Edits to a minibinder against a pyroglutamyl peptidase I-like protein

The target is peptidase C15, a pyroglutamyl peptidase I-like protein from Sordariomyceta.

Target sequence: MGSVGTGTRNNVSGGEEEEETINVLITGFAPFRTNFPINPSWEIAKSLPEYLPPPPTPFKGIPGHVPPPSTTTAIPPNPTTTTTTPNPIPLPKVRLLVHPTPIHVGYRAVRDLVPSLWHLDSPPSPSSPKIDLAIHIGMAGPRGYYAIERRAHKQPYTMGDVDNNLLSDLDADLARHNIPHPWEDLPEEILSDLDMEDVLRRWRDHSPPYSDLRISEDAGHYLCDFIYYSSLAHLMKNQGGEGGGRKKKVVFLHVPCESGPAWVRVGREVCLGLVRGMVESEVVREGKLKREEEVGGL

Starting binder sequence: MTKKEKLKLAVKTFIKGMKEGKGAYPKVNNILDQVFESEEEKEKFIDKYLGGNDPSLFDLNEEEIDEMIDKVL

The predicted pose of the binder on its target:
């Protein structure tokens, strides 16, 4: 007798089993000042559809597409020179949960927000669905490439935020009130639990071929690094329950500082490719783990 | 233009482009390519002085930018 799967997976009727939906949290940052008009990370985030669309047709000559100016400095991606053409992996339905407001570029704002993004203290509900994966999007300096950050850093954070507040002052206030530091005893670096090299390969397969897509090791020791560490730290502190499974399924996506409509459209496609790559990588990993358990005994 | 004058121009061009919502990558990159022969050195300059979400950069006036760059090298 094989299964005791009493399918409490939202199957409330005797009908066919409902297909599981993967929920992906997406965030973008606000502009630095009220007199700055836009931040491309928010423009990209807010442009995303509610659900991951079907795989695109091959990137045929996109009408009216202007190559990003990065063609003068970008190294063309060439992921297929080895002639491997992987078959599409059937994916579950993927919902993109874009945080409804751009994130304020402030230490206190980010520190206060992150626990509520993950809402780990309460059961999932329609208004607070379980978050399976996350992408924090932030603007890079004047570069022509996109990067996923492998790791986040605990310190140092020495620059004032958009409100001219220092992290050191915020932390001193915690000490003054005998409030333990939320990152006490956590590592200097925290890595995503995703297989970043596998994600990169799949990301490249699902993005415009002219995109320059990389892994970065330094998210910059400012608000981009700070929110990334905040999420990873929050998940690490709450990484228990199901036998200590891998739970830090977060990446940080750095995008070019360009905010013109053509750049935002490319950024949208790059972000969708990343979502697809992350989900594929996890589906394959989970399938491999299941097969190993079924063969197991050792 | 001297290399320092080019760096000052790159910073001012970046700030102006960002304040105008137009970005700045093509012009800034072209200027920095005239200063740095190494992509590694260019990336270090960008990371340190043009790193994206540093709001203090955008409060500097032109004289303050000039003074900042005079101390770079």
């Amino acid at each position: 007798m094989g299964s005791v799967g009493t399918g409490t997976r939202n199957n409330v009727s005797g009908g066919e089993e409902e297909e599981e939906t993967i929920n992906v949290l997406i965030t973008g940052f606000a502009p630095f000042r009220t007199n700055f008009p836009i931040n491309p990370s928010w423009e990209i985030a807010k442009s995303l559809p509610e659900y991951l669309p079907p795989p695109p047709t091959p990137f045929k000559g996109i009408p009216g597409h202007v190559p990003p100016p990065s063609t003068t400095t970008a190294i063309p991606p060439n992921p297929t020179t080895t002639t491997t053409t992987p078959n599409p992996i059937p994916l579950p339905k993927v919902r993109l949960l874009v945080h409804p407001t751009p994130i304020h570029v402030g230490y206190r704002a980010v520190r206060d927000l992150v626990p509520s993004l993950w809402h780990l203290d309460s059961p999932p509900s329609p208004s607070s669905p379980k978050i399976d994966l996350a992408i924090h999007i932030g603007m890079a300096g004047p570069r022509g490439y996109y990067a996923i950050e492998r790791r986040a850093h605990k310190q140092p954070y020495t620059m004032g935020d958009v409100d001219n507040n220092l992290l050191s002052d915020l932390d001193a206030d915690l000490a003054r009130h005998n409030i333990p530091h939320p990152w006490e005893d956590l590592p200097e670096e925290i890595l995503s639990d995703l297989d970043m090299e596998d994600v990169l390969r799949r990301w490249r397969d699902h993005s415009p071929p002219y995109s320059d897509l990389r892994i970065s090791e330094d998210a910059g020791h400012y608000l981009c690094d700070f929110i990334y560490y905040s999420s990873l730290a929050h998940l690490m502190k709450n990484q228990g329950g199901e036998g200590g499974g891998r739970k830090k399924k977060v990446v940080f996506l750095h995008v070019p500082c360009e905010s013109g409509p053509a750049w935002v459209r490319v950024g949208r496609e790059v972000c969708l490719g990343l979502v697809r790559g992350m989900v594929e990588s996890e589906v394959v990993r989970e399938g491999k783990l299941k097969r190993e358990e079924e063969v197991g005994g050792l | 233009m001297t290399k320092k004058e080019k760096l000052k121009l790159a910073v001012k061009t970046f700030i102006k482009g960002m304040k105008e919502g137009k970005g700045a990558y093509p012009k800034v990159n072209n200027i920095l390519d005239q200063v740095f022969e190494s992509e590694e050195e260019k990336e270090k300059f960008i990371d340190k002085y043009l790193g994206g979400n540093d709001p203090s950069l955008f409060d500097l006036n032109e004289e303050e930018i000039d003074e900042m760059i005079d101390k770079v090298l």

All structures and outcomes here are computed predictions, and none has been measured in the laboratory.

The first variant changes the binder's Tyr25 to Asn, and predicted affinity falls sharply. In the starting design, our initial reference, this helix 2 tyrosine lies against the target's Pro69, Pro142, Arg143, Gly144, Glu258 and Trp263, and its backbone hydrogen-bonds to Glu258. The variant has no reliable pose, probably because a small amide cannot cover the surface that the ring spans.

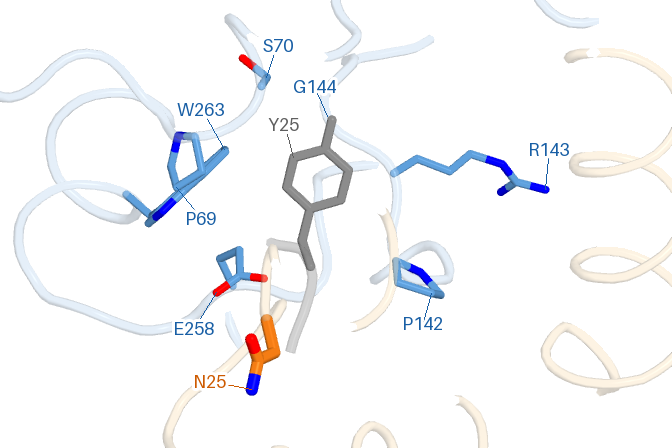
Tyr25 to Asn, overlaid on the reference pose near the target's Pro142, Glu258 and Trp263, with the old side chain gray, the new one orange and target residues blue. In every panel, a dashed line is a polar contact in that particular model; the text counts only contacts that most of the models share.

Changing Phe14 to Trp in the binder's first helix makes the modelled interaction weaker. Phenylalanine rests on the target's Pro142, whereas the tryptophan variant cannot be placed with confidence. The larger ring may not fit there.

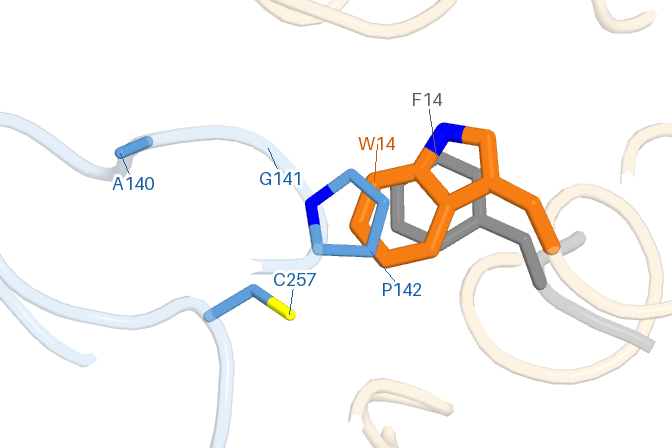
Phe14 to Trp, with the target's Gly141, Pro142 and Cys257.

With Lys42 to Arg, in binder helix 3, computed binding goes down steeply. The lysine has no lasting contact with the target, so the contacts do not explain why this conservative edit leaves the pose uncertain.

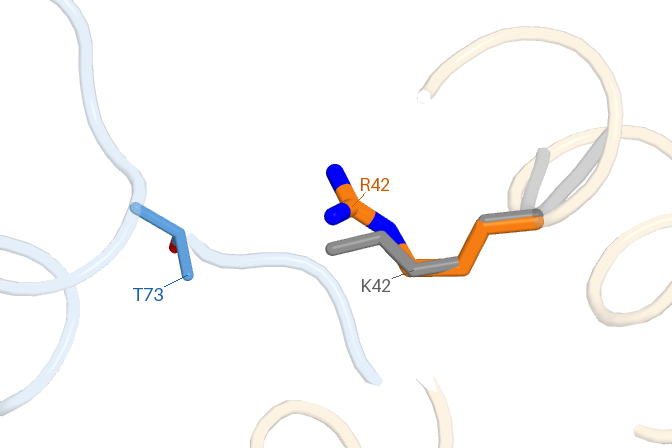
Lys42 to Arg, overlaid on the reference pose beside the target's Thr73.

Predicted binding is also much weaker for Lys42 to Phe, again without a dependable pose. Since both a charged and an aromatic replacement fare badly, lysine may matter to the binder's own helix, though this is conjecture.

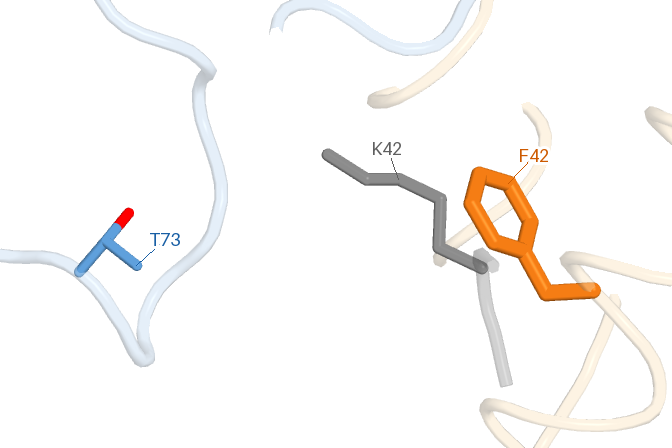
Lys42 to Phe, beside the target's Thr73.

The edit Lys19 to Glu, in binder helix 1, raises predicted affinity greatly. Both side chains lie against the target's Phe36, but other contacts shift. The binder's Glu43 trades its links to Arg143 and Tyr145 for a salt bridge with Arg214, its Phe58 gains contact with Arg33, and its Asn53 leaves Phe32. Reversing the charge may help the binder settle on this arginine-bearing surface. This variant becomes the reference.

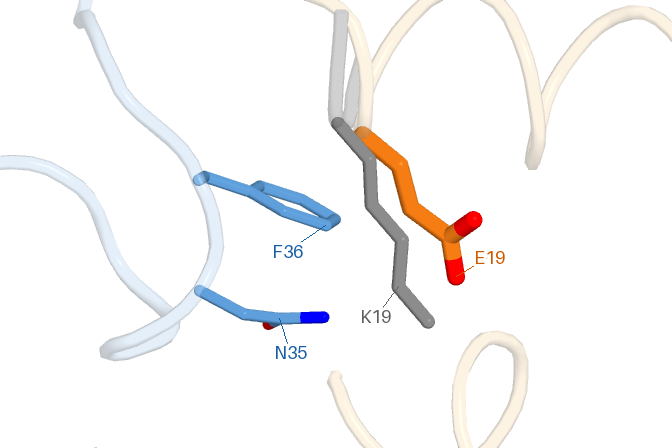
Lys19 to Glu, with the target's Asn35 and Phe36.

When Asn29 is changed to Gln in binder helix 2, the modelled interaction gets far weaker. Asparagine makes no steady target contact, while the longer glutamine hydrogen-bonds to the backbone of the target's Pro142. The contacts leave the loss unexplained, and an added hydrogen bond evidently guarantees nothing.

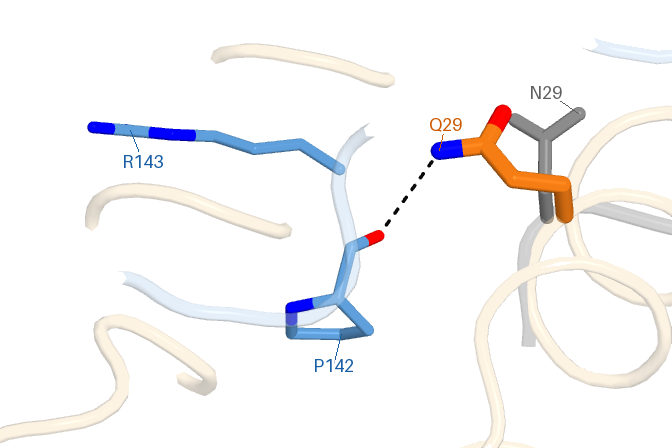
Asn29 to Gln, with the target's Pro142 and Arg143.

Next comes Gly23 to Tyr, for which predicted affinity is much lower. This glycine, in the loop after binder helix 1, only grazes the target's Cys257 and Glu258, and the variant finds no convincing pose. The turn may need glycine's flexibility or lack room for a ring.

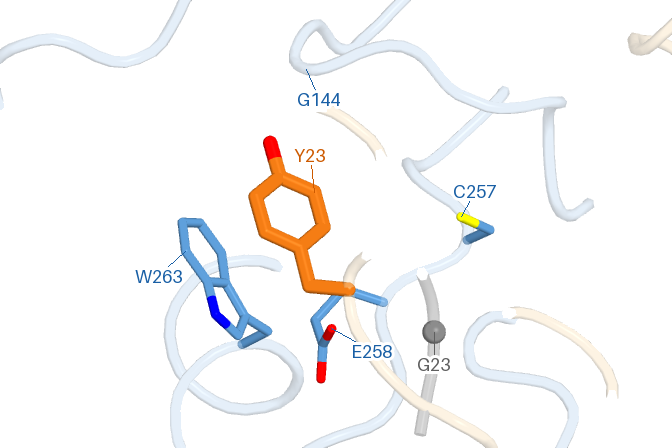
Gly23 to Tyr, with the target's Cys257, Glu258 and Trp263.

Asn53 to Leu, in the loop after binder helix 3, leaves computed binding about the same. Asparagine touches the target's Tyr222, while leucine lies against Phe32, Met139, Ala140 and Gly141. That patch suits a nonpolar side chain, but the gain may be offset by giving up Tyr222. The reference keeps Asn53.

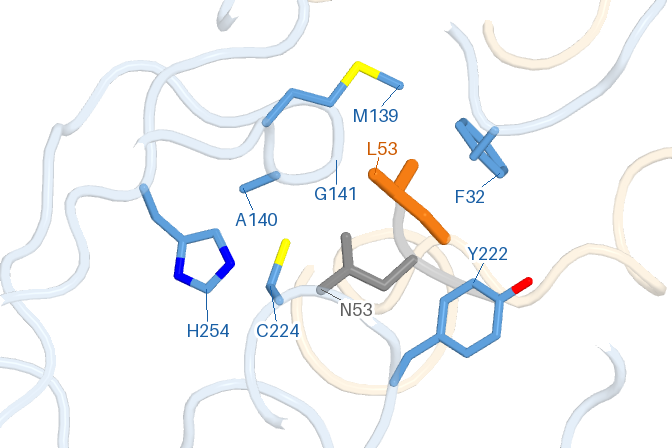
Asn53 to Leu, with the target's Phe32, Met139, Ala140, Gly141 and Tyr222.

Phe14 to Trp, now made alongside Glu19, lowers predicted affinity sharply. In this reference, phenylalanine contacts the target's Pro142 and Cys257. Tryptophan touches Gly141 and Pro142 instead, and the backbone hydrogen bond from the binder's Gly51 to Gly141 disappears. Both results with tryptophan suggest that it crowds this target loop.

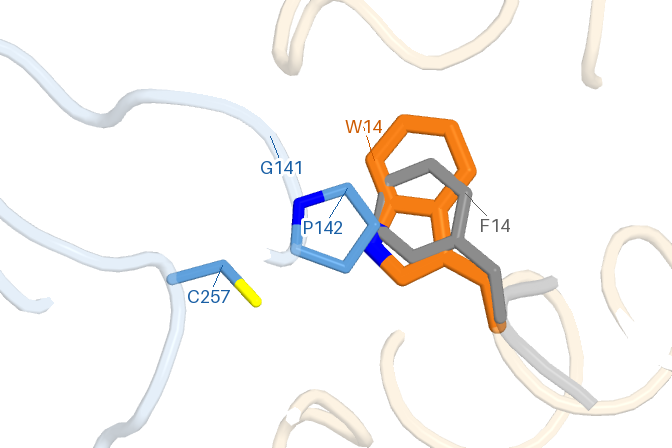
Phe14 to Trp, with the target's Gly141, Pro142 and Cys257.

Computed binding drops a long way with Glu19 to Arg. Arginine still touches the target's Phe36, and the backbone of the binder's Gly21 gains a hydrogen bond to Ser259. However, the binder loses its Gly51 bond to Gly141 and its Phe58 contact with Arg33. Lysine and arginine both trail glutamate, which points to charge as the likely difference.

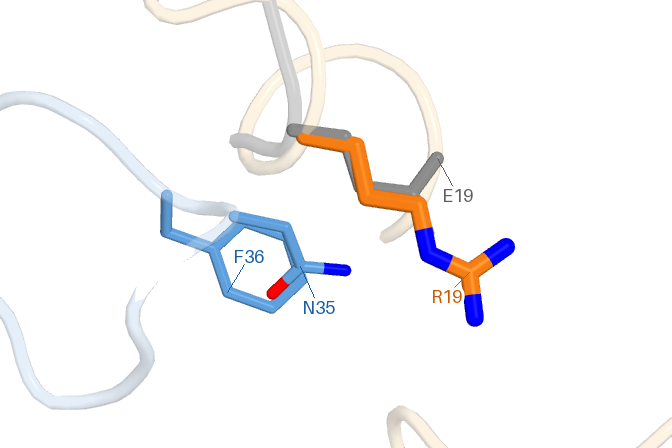
Glu19 to Arg, with the target's Asn35 and Phe36.

For Asp54 to Ala, predicted binding is far weaker. The aspartate sits against the target's Met159, just before binder helix 4, and without it the pose is uncertain. Aspartate often caps the start of a helix, so alanine may remove structural support as well as a contact.

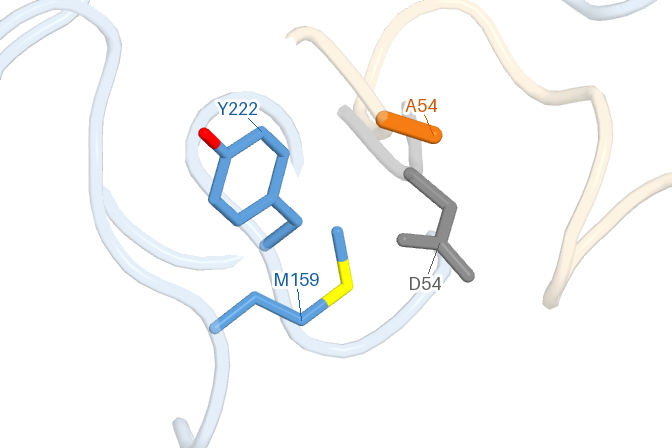
Asp54 to Ala, with the target's Met159 and Tyr222.

Changing Glu43 to Arg in binder helix 3 weakens the modelled interaction severely. Glutamate forms a salt bridge with the target's Arg214, and the variant has no trustworthy pose. An attraction has probably become a repulsion between like charges.

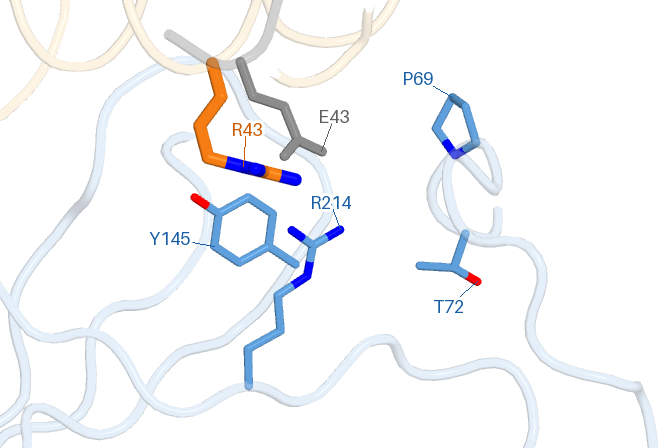
Glu43 to Arg, with the target's Tyr145 and Arg214.

Predicted affinity falls steeply with Ala24 to Thr, in the loop before binder helix 2. The backbone hydrogen bond to the target's Glu258 survives, and the binder's Met18 gains contact with Phe32, but its Tyr25 loses Trp263. The branched side chain may nudge the neighbouring tyrosine out of place.

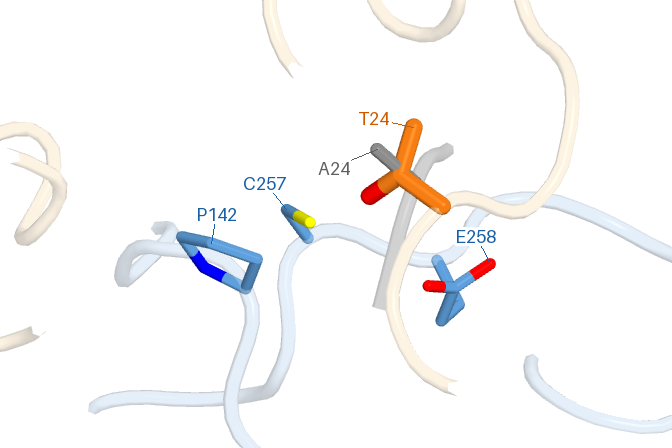
Ala24 to Thr, with the target's Pro142, Cys257 and Glu258.

With Gly52 to Leu, in the loop after binder helix 3, predicted binding is stronger. Glycine only brushes the target's Phe32, Met139, Ala140 and Gly141, while leucine fits against them. The binder's Asn53 also gains contact with Gly220, and its Pro55 with Phe32. Covering the nonpolar patch seems to outweigh the loss of the Gly51 backbone bond to Gly141. This variant becomes the reference.

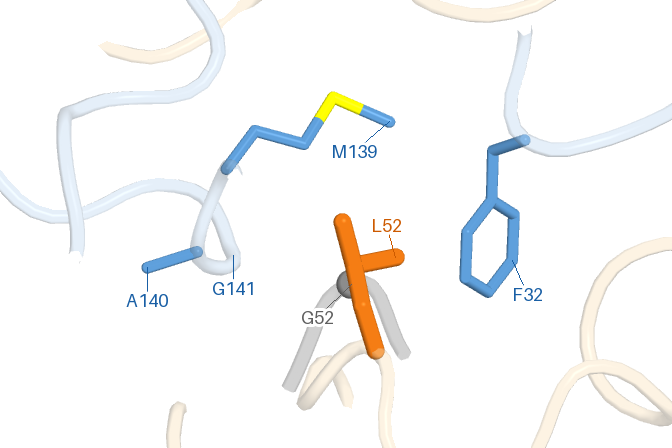
Gly52 to Leu, with the target's Phe32, Met139, Ala140 and Gly141.

Leu52 to Arg sends computed binding far down. Arginine leaves the patch that leucine covers and only skims the target's Gly220 and Tyr222. The binder's Asn53 moves from Gly220 to Phe32 and hydrogen-bonds to the Met139 backbone, while its Pro55 loses Phe32 and Met159. A charged side chain appears ill suited to this nonpolar site.

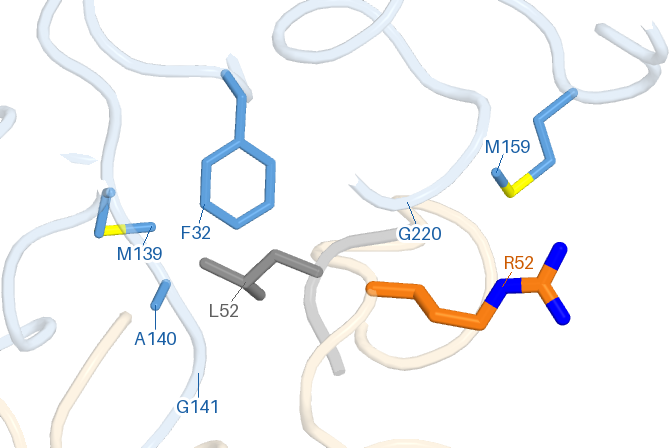
Leu52 to Arg, with the target's Phe32, Met139, Met159 and Gly220.

The best design overall carries Lys19 to Glu and Gly52 to Leu. Its interface is modelled with confidence, and its predicted affinity is much higher than that of the starting design.

Final binder sequence: MTKKEKLKLAVKTFIKGMEEGKGAYPKVNNILDQVFESEEEKEKFIDKYLGLNDPSLFDLNEEEIDEMIDKVL

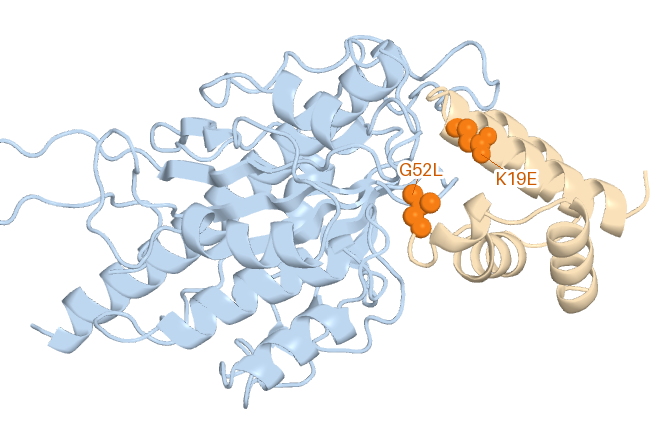
The final complex, with the target pale blue, the binder pale orange and the changed side chains, Glu19 and Leu52, as orange spheres.

Against this target, the predictions favor nonpolar cover for the stretch from Met139 to Gly144. The binder's Phe14 and Tyr25 meet Pro142, as do the untested Val28, Ile46 and Leu50, and Tyr25 also reaches Trp263. Leucine at binder position 52 covers the patch around the target's Phe32 and Met139, with the binder's Met18, Pro55 and Phe58 adding contacts nearby.

The predictions also favor acidic binder residues: Glu19 beside the target's Phe36, Glu43 paired with Arg214, and Asp54 against Met159. The binder's Asp47 and Asp59, also untested, pair with Arg143 and Arg33. Small residues are preferred at binder positions 23 and 24, next to the target's Glu258. The edits to avoid are positive charge at binder positions 19, 43 and 52, a larger ring at 14, a small side chain at 25, and casual replacement of Asn29 or Lys42, which appear to matter despite having no steady target contact.